A small helical binder at this site has to meet a chemically mixed surface, where aromatic and aliphatic side chains lie among charged groups and the exposed backbone of loops. Covering the greasy parts is favorable, but any polar group buried along with them gives up its water. The target was an insect (Neoptera) protein containing a calcium/calmodulin-dependent protein kinase II association domain.

Target sequence: MSSSIISIPSTSQKYGGSFTGGSTPPLSPATFSPTTPKSATGFGSPSGSKTGLSLSAVLLQGAQARKQEVIKMTEQLIEAINMGDFEAYTKICDPHLTAFEPEALGNLVEGMDFHKFYFDNVVGKNCKAVNTTILNPNVHLLGDDAACIAYVRLTQYMDKQGVAHSSQCEETRVWHKRDNKWQNVHFHRSTNSPSYTFAPTAHK

Starting minibinder, 65 residues: QNLSREVMKIILAHQSMVLREHDDDPDVEAYAAEIGRQIDGMTNAELEAKLRIVRDLYNEWLEQQ

Folding the sequences together gives this model.
Amino acid sequence: MSSSIISIPSTSQKYGGSFTGGSTPPLSPATFSPTTPKSATGFGSPSGSKTGLSLSAVLLQGAQARKQEVIKMTEQLIEAINMGDFEAYTKICDPHLTAFEPEALGNLVEGMDFHKFYFDNVVGKNCKAVNTTILNPNVHLLGDDAACIAYVRLTQYMDKQGVAHSSQCEETRVWHKRDNKWQNVHFHRSTNSPSYTFAPTAHK
Amino acid sequence: QNLSREVMKIILAHQSMVLREHDDDPDVEAYAAEIGRQIDGMTNAELEAKLRIVRDLYNEWLEQQ
């Protein structure tokens, strides 16, 4: 009758896929760089335009501002996760959010049910002193109302013995701006650890 | 709660695989195939009941980490 079997990864190739680039990632986000400087050297410009912004510089400042919005929304989403705040999470996410997560065993999950289970039953029960850092975020603006952000997420926490630990995952998130509000519509989270080995925050 | 059947199956499979990794059973692929068959055969009521048991064991394991 039921032939619809959950695909459970039966191999350790995720382990053996050592696409790890052994170098230490920079801690500073590359996308926080200031706008590209523009030389204001054009003759025939209106009074003050030698010190003013060119049209190219104005457009770049606008793009940088939108990138900063996406980074800030991503930080707010991660803070909601760290605080176990499902109400905040649902306000930031599209109700039909899709996701790949290690805990989903290669299945694409849709909606809030999967995430609510972890907020209700796992994240809130195992909260400890947790600090999460977004490393090297890179934002791709896709027109005026969508963006893709990619980053490394480093989580630091303390175990019951007071020993400090860190864990790392990689995330790609797609954001859509609707009614002047950014919402997360899709994400992919990966890690080098097997999906069934984790730190307390690895579930989100 | 009101988890969909597919969501219950995914969570149950994942948490069962984690708990099995910390038992003394050496054959992960055989276990994965067996638990997949068992999960596919469960009614929604059976999934809900099993998930509660496995979730509680999973959380106990977490507290020991």
């Amino acid at each position: 009758m039921s032939s619809s079997i959950i695909s459970i990864p039966s191999t350790s190739q995720k382990y053996g896929g050592s696409f790890t680039g052994g170098s230490t990632p920079p801690l500073s986000p590359a996308t926080f760089s200031p706008t590209t400087p523009k030389s204001a050297t054009g003759f025939g410009s209106p009074s003050g335009s030698k010190t003013g912004l060119s049209l190219s510089a104005v457009l770049l400042q606008g793009a940088q501002a939108r990138k900063q919005e996406v980074i800030k929304m991503t930080e707010q989403l991660i803070e909601a996760i760290n605080m176990g705040d499902f109400e905040a999470y649902t306000k930031i996410c599209d109700p039909h959010l899709t996701a790949f997560e290690p805990e989903a065993l290669g299945n694409l999950v849709e909606g809030m049910d999967f995430h609510k289970f972890y907020f209700d039953n796992v994240v809130g029960k195992n909260c400890k002193a947790v600090n999460t850092t977004i490393l090297n975020p890179n934002v791709h603006l896709l027109g005026d109302d969508a963006a893709c952000i990619a980053y490394v997420r480093l989580t630091q926490y303390m175990d019951k013995q007071g020993v400090a630990h860190s864990s790392q995952c990689e995330e790609t998130r797609v954001w859509h701006k609707r009614d002047n509000k950014w919402q997360n519509v899709h994400f992919h989270r990966s890690t080098n650890s097997p999906s069934y080995t984790f730190a307390p925050t690895a579930h989100k | 709660q009101n988890l969909s059947r597919e969501v219950m199956k995914i969570i149950l499979a994942h948490q069962s695989m984690v708990l099995r990794e910390h038992d003394d059973d050496p054959d992960v692929e055989a276990y994965a195939a067996e638990i997949g068959r068992q999960i596919d055969g469960m009614t929604n009521a059976e999934l809900e009941a099993k998930l509660r048991i496995v979730r509680d064991l999973y959380n106990e394991w977490l507290e020991q980490q």

All structures and binding outcomes here were computed, and none was measured. Each trial was made on, and compared with, the best design so far, which I call the template.

At the start, the binder's Leu3 and the helix 1 residues Val7, Ile10 and Ile11 covered a target patch that included Ala104, Asp113, Phe114, Phe117 and Tyr118. From helix 3, Leu51 and Arg55 also leaned on target Phe117.

Trial 1, E63A, left predicted affinity about where it was. Glu63, on binder helix 3, only grazed target Asn126 and Lys160, and alanine did the same. The carboxylate apparently contributed little in this pose, and the starting design remained the template.

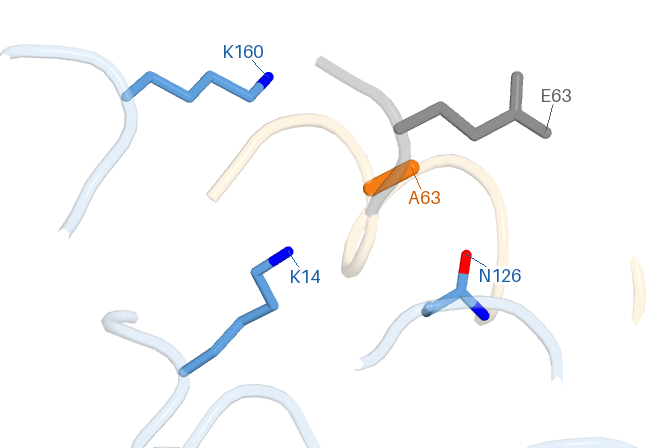
E63A near target Lys14, Asn126 and Lys160, with the old side chain in gray, the new one in orange and target residues in blue. Each close-up shows one of several predicted models, with close polar atoms joined by dashes; the discussion ignores those that don't recur across predictions.

Trial 2, E6R, was predicted to improve binding. Glu6 on binder helix 1 had no steady partner, whereas arginine hydrogen-bonded to the backbone of target Leu108. Arginine can donate to a loop carbonyl, which glutamate cannot, and that may explain the gain. The pose also shifted, bringing binder Val28 against target Tyr196 and binder Gln65 against target Pro200. E6R was carried forward.

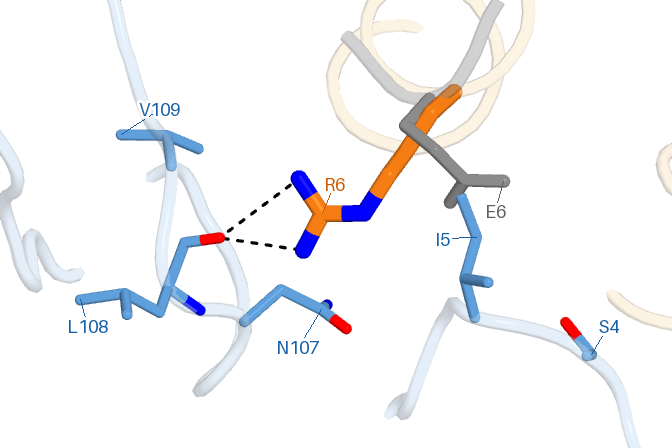
E6R with target Asn107, Leu108 and Val109.

In trial 3, V7Y underperformed badly in silico. Val7 on binder helix 1 had rested against target Asp113 and Phe114, and with tyrosine the binder could not be placed reliably. This template may have been unable to accommodate the larger ring, so valine stayed.

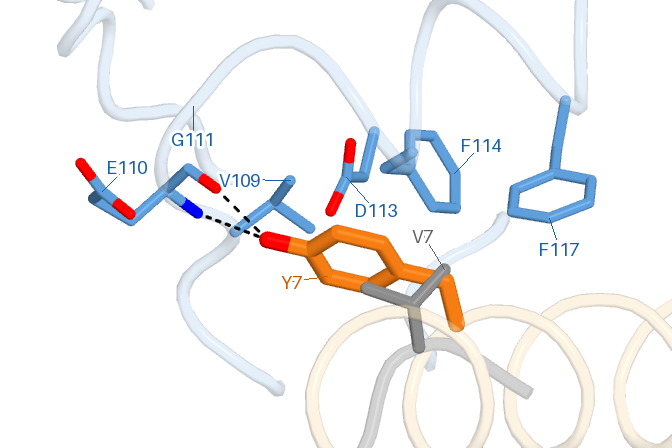
V7Y with target Val109, Glu110, Asp113 and Phe114.

With R20Q in trial 4, the modelled interaction got weaker. Arg20 on binder helix 1 had only brushed target Tyr196, and glutamine brushed target Tyr15 in a shifted pose. Binder Ala32 also lost its packing against target Ile8. Such marginal contacts do not clearly explain the result, and the mutation was dropped.

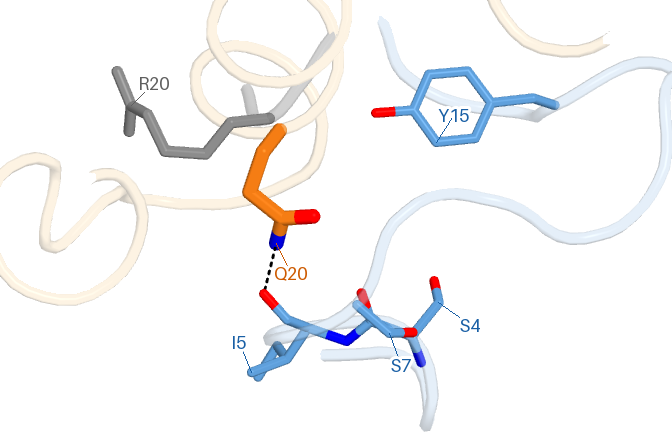
R20Q near target Ser4, Ile5, Ser7 and Tyr15, with the old binder laid onto the new pose.

Trial 5 combined S4Y+R6L, and predicted affinity fell sharply. Binder Ser4, in the opening loop, had lightly touched target Asp113, while binder Arg6 held the bond to target Leu108. No dependable pose emerged. Leucine's side chain cannot make that bond and tyrosine adds considerable bulk, but the blame cannot be divided between them. Neither was kept.

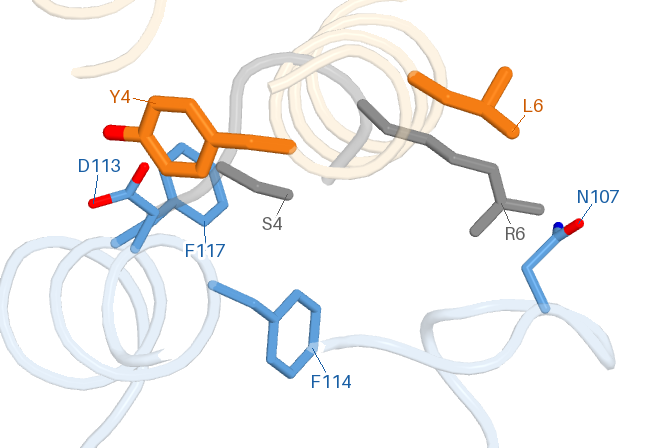
S4Y+R6L near target Asn107, Asp113, Phe114 and Phe117, with the old binder laid onto the new pose.

Trial 6, S4R, was expected to reduce affinity greatly. An arginine near target Asp113 might suggest a salt bridge, yet replacing the serine left the complex without a convincing arrangement. Perhaps this spot at the start of helix 1 needs a small residue, as serine often caps a helix. The template was unchanged.

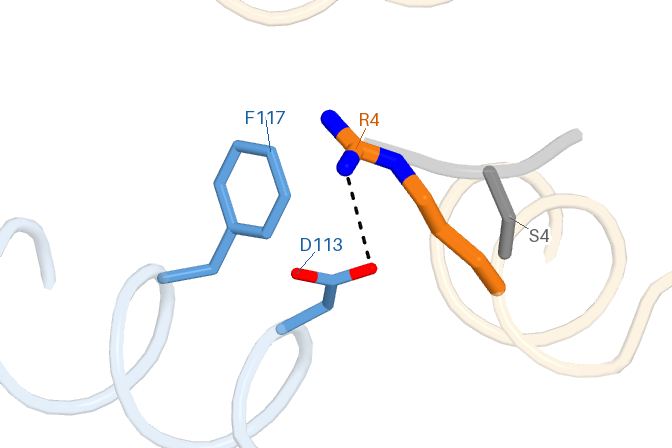
S4R with target Asp113 and Phe117.

In trial 7, R6M was predicted to impair binding severely. Methionine merely skimmed target Asn107 and Leu108, the backbone hydrogen bond vanished, and binder Ala32 came away from target Ile8 as the pose moved. A long, flexible side chain seemed insufficient here without a hydrogen-bond donor, and Arg6 stayed.

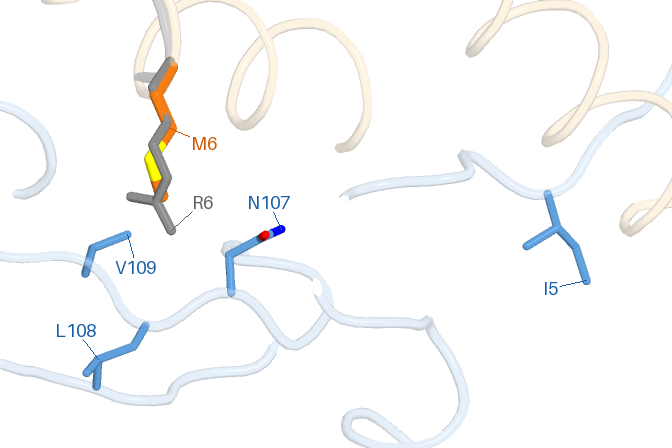
R6M with target Ile5, Asn107, Leu108 and Val109.

Trial 8, K9E+L62P, made the modelled interaction much weaker. On binder helix 1, Lys9 had faintly touched target Ser4, and on helix 3, Leu62 had packed against target Asn126. Neither replacement held a steady contact. Binder Gln1 gained target Lys116, while binder Gln65 lost target Pro200. Proline could have disrupted helix 3, but the charge reversal may also have mattered. Both were discarded.

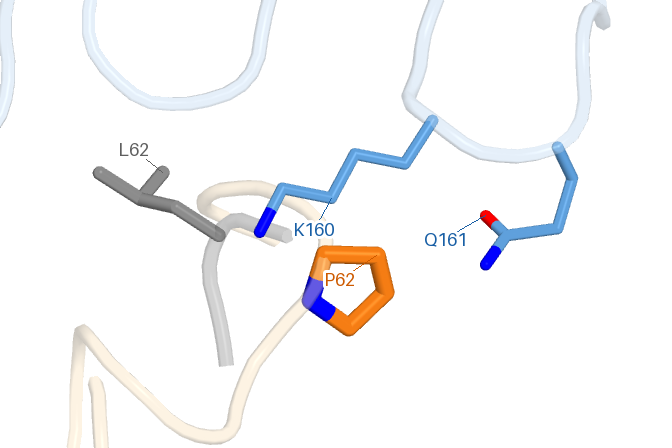
L62P near target Lys160 and Gln161, with the old binder laid onto the new pose.

With L3R in trial 9, predicted affinity fell steeply. Leu3, in the binder's opening loop, had lain against target Asp113 and Phe117, and the arginine variant had no trustworthy pose. Nonpolar cover for the phenyl ring was probably worth more than a possible charge pair with the aspartate. Leucine was retained.

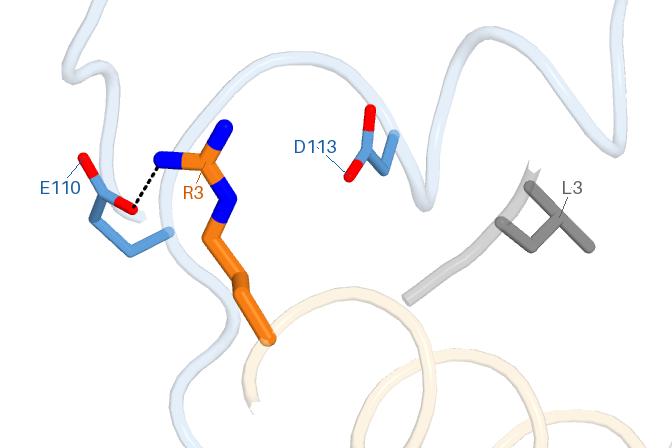
L3R near target Glu110 and Asp113, with the old binder laid onto the new pose.

Trial 10, K9L, underperformed by a wide margin in silico. Binder Lys9 had made only glancing contact with target Ser4, yet leucine left the binder's placement uncertain. The contacts do not account for so large an effect. Lysine stayed.

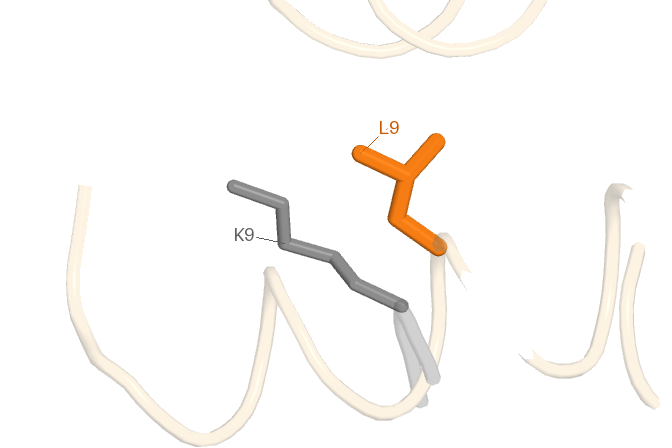
K9L, with the old binder laid onto the new pose and no target residue close enough to draw.

In trial 11, R55L was expected to enhance affinity. Arg55 on binder helix 3 had packed against target Phe117 and Asn121 and hydrogen-bonded to the latter. Leucine kept both packing contacts without the bond, and binder Val7 slipped off target Asp113. A compact hydrophobe plausibly suited the phenyl ring better, since it has no charge to desolvate and less flexibility to lose. R55L joined the template.

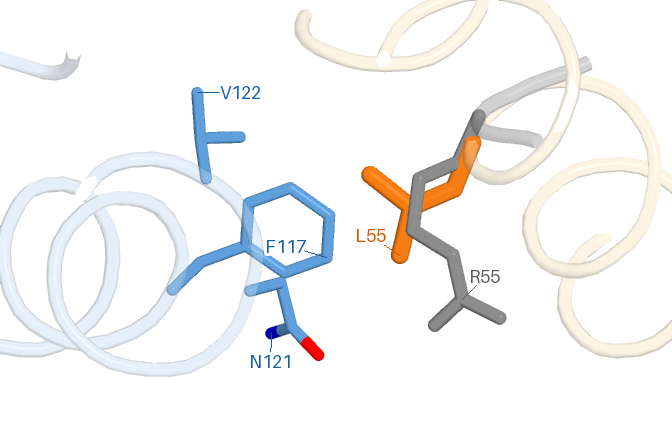
R55L with target Phe117, Asn121 and Val122.

Trial 12, Q15W, was predicted to impair binding heavily. Gln15 on binder helix 1 had just reached target Phe117, Tyr118 and Val122. Tryptophan packed against Phe117 and Val122 and hydrogen-bonded to Tyr118, and binder Ile10 and His14 gained contacts too. However, binder Leu3 left target Phe117, and binder Asn59 lost its hydrogen bonds to the target's Asn121 backbone and Asn126. The bulky indole seems to have bought local contacts at the expense of more valuable ones, and it was not kept.

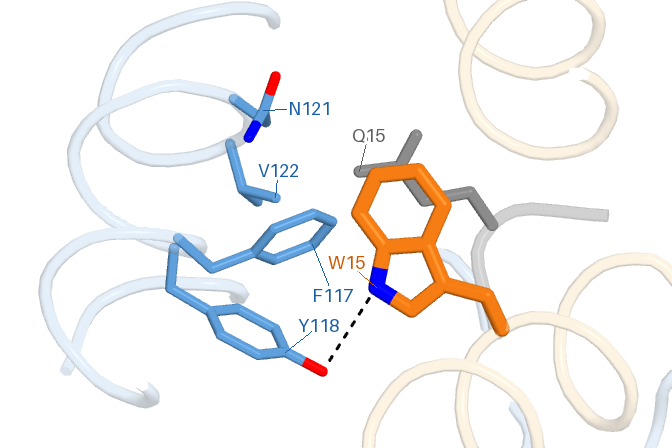
Q15W with target Phe117, Tyr118, Asn121 and Val122.

In trial 13, V7Y outperformed the template in silico. Binder Val7 had by now packed only against target Phe114. Tyrosine spanned target Val109, Asp113 and Phe114 and hydrogen-bonded to the backbone of Glu110, while binder Ile10 also reached Phe114. A ring tipped with a hydroxyl suits such a boundary between nonpolar surface and loop backbone. The only sequence difference from trial 3 was R55L, so the pose shift that came with Leu55 may have made room. V7Y was carried forward.

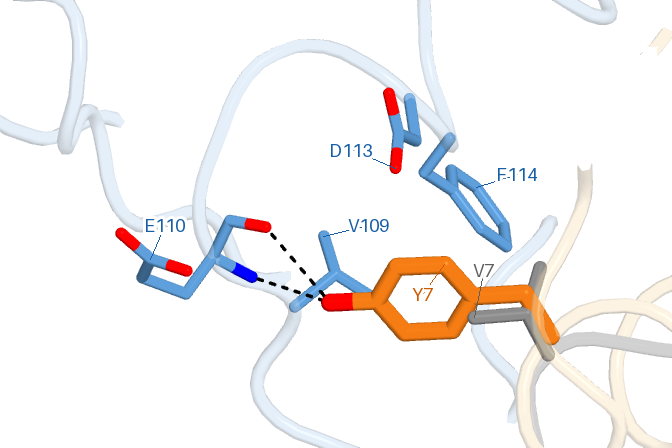
V7Y with target Val109, Glu110, Asp113 and Phe114.

With L3S in trial 14, the modelled interaction got far weaker. Binder Leu3 had still covered target Asp113 and Phe117, and serine gave no reliable complex. A large charged residue and a small polar one had now both fared poorly, which points to a need for hydrophobic packing here. The template kept leucine.

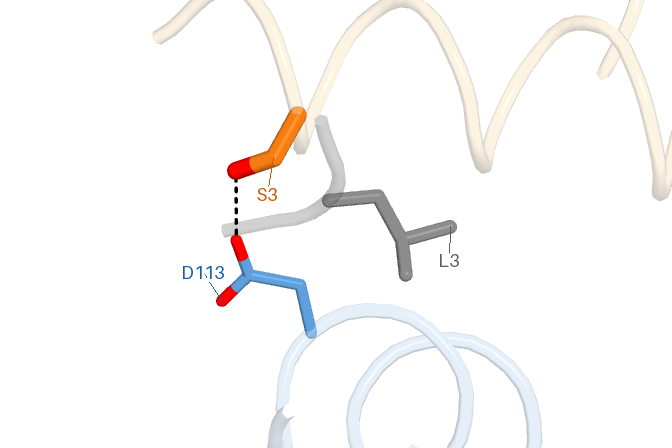
L3S with target Asp113.

Trial 15, H14D, was expected to reduce affinity drastically. His14 on binder helix 1 had sat against target Glu103 and Leu105, and no credible pose was found with aspartate. A shorter, negative side chain would likely lose that packing and repel the glutamate. Histidine stayed.

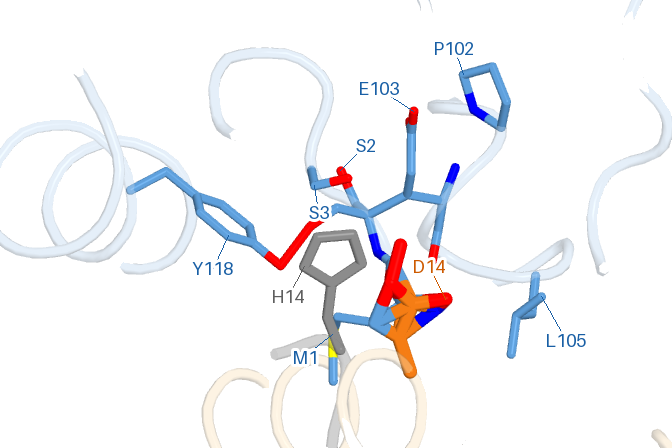
H14D with target Pro102, Glu103, Leu105 and Tyr118.

In trial 16, R6Y performed about as well as the template in silico. Tyrosine traded the bond to the target's Leu108 backbone for one to Asn107, and packed against target Pro200. Binder Lys9 gained target Phe198 and Pro200, while binder Ile10 exchanged target Ile5 for Pro200. Unlike methionine, tyrosine kept a hydrogen bond to this loop, which may be why it was tolerated. Arg6 remained.

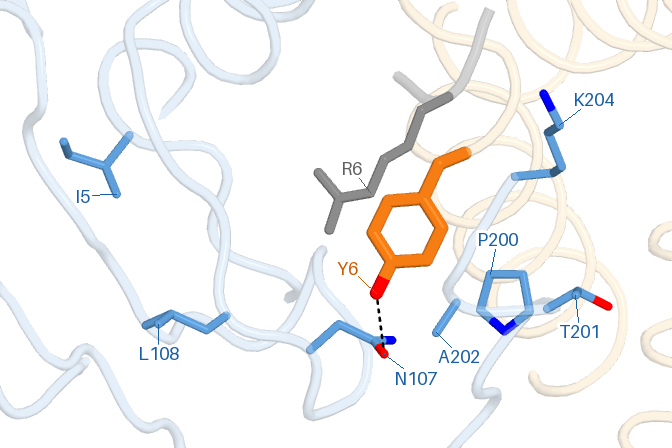
R6Y with target Ile5, Asn107, Leu108 and Pro200.

Trial 17 combined E29R+E63A, and predicted affinity rose. Position 29 on binder helix 2 had no steady target contact with either side chain. Binder Glu63 had by now formed a salt bridge with target Lys160, whereas alanine only grazed target Asn126, Lys128 and Lys160. The pose shifted, and binder Ile10 lost target Ile5. These contacts do not explain the gain. E63A alone had been neutral on an earlier template and E29R was never tried alone, so neither can claim the credit. Both were kept.

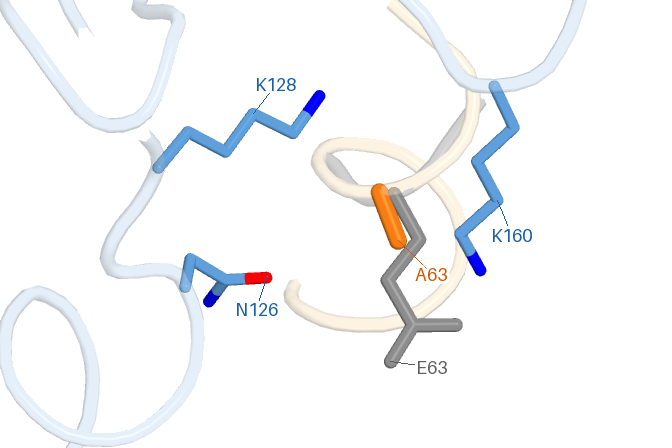
E63A with target Asn126, Lys128 and Lys160.

Trial 18, A13R, left the modelled interaction essentially unchanged. Ala13 on binder helix 1 had scarcely reached target Leu105, and arginine packed against it. The added contact may have been offset by the cost of ordering a long side chain, and the mutation was not adopted.

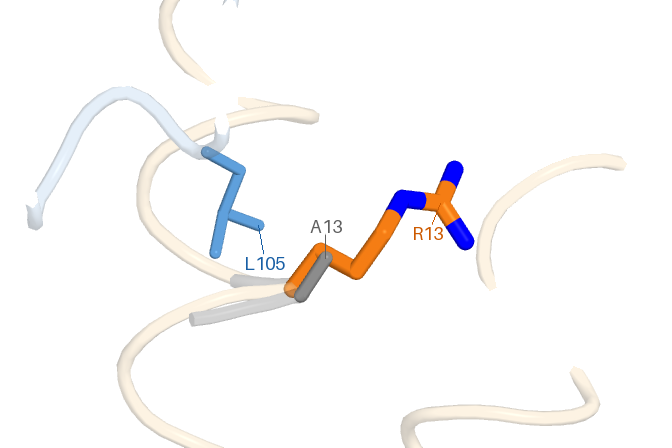
A13R with target Leu105.

The best design overall came from trial 17 and carried E6R+V7Y+E29R+R55L+E63A. It far outperformed the start in silico, and its interface was predicted with confidence.

Final sequence: QNLSRRYMKIILAHQSMVLREHDDDPDVRAYAAEIGRQIDGMTNAELEAKLRIVLDLYNEWLAQQ

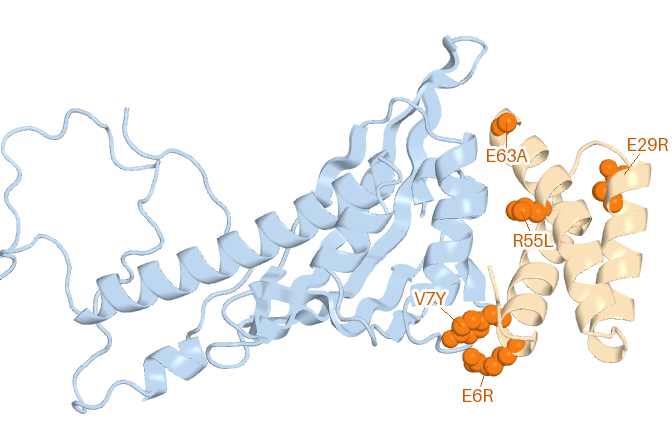
The whole final complex, with the target in pale blue, the binder in pale orange and side chains that differ from the start as orange spheres.

The predictions favored a binder that covered the target's Phe114, Phe117 and Tyr118 with aliphatic side chains, supplied by Leu3, Ile10, Ile11, Leu51 and Leu55. Around that core they favored hydrogen bonds to the target's Asn107 to Glu110 loop, from arginine or tyrosine at binder position 6 and from Tyr7, which helped only once Leu55 was present. Binder His14 and Met17 lay against target Leu105. Toward the binder's C terminus, Asn59 bonded to target Asn121 and Asn126, Leu62 packed against target Asn126, and the Gln65 backbone bonded to target Tyr157.

On the binder, the predictions argued against polar or charged residues at position 3, arginine at 4, a purely nonpolar side chain at 6, an acid at 14 and tryptophan at 15. Proline at 62 was suspect, though it was never tried alone. They also favored keeping Lys9 and Arg20 and taking E29R+E63A as a pair, for reasons the contacts did not reveal.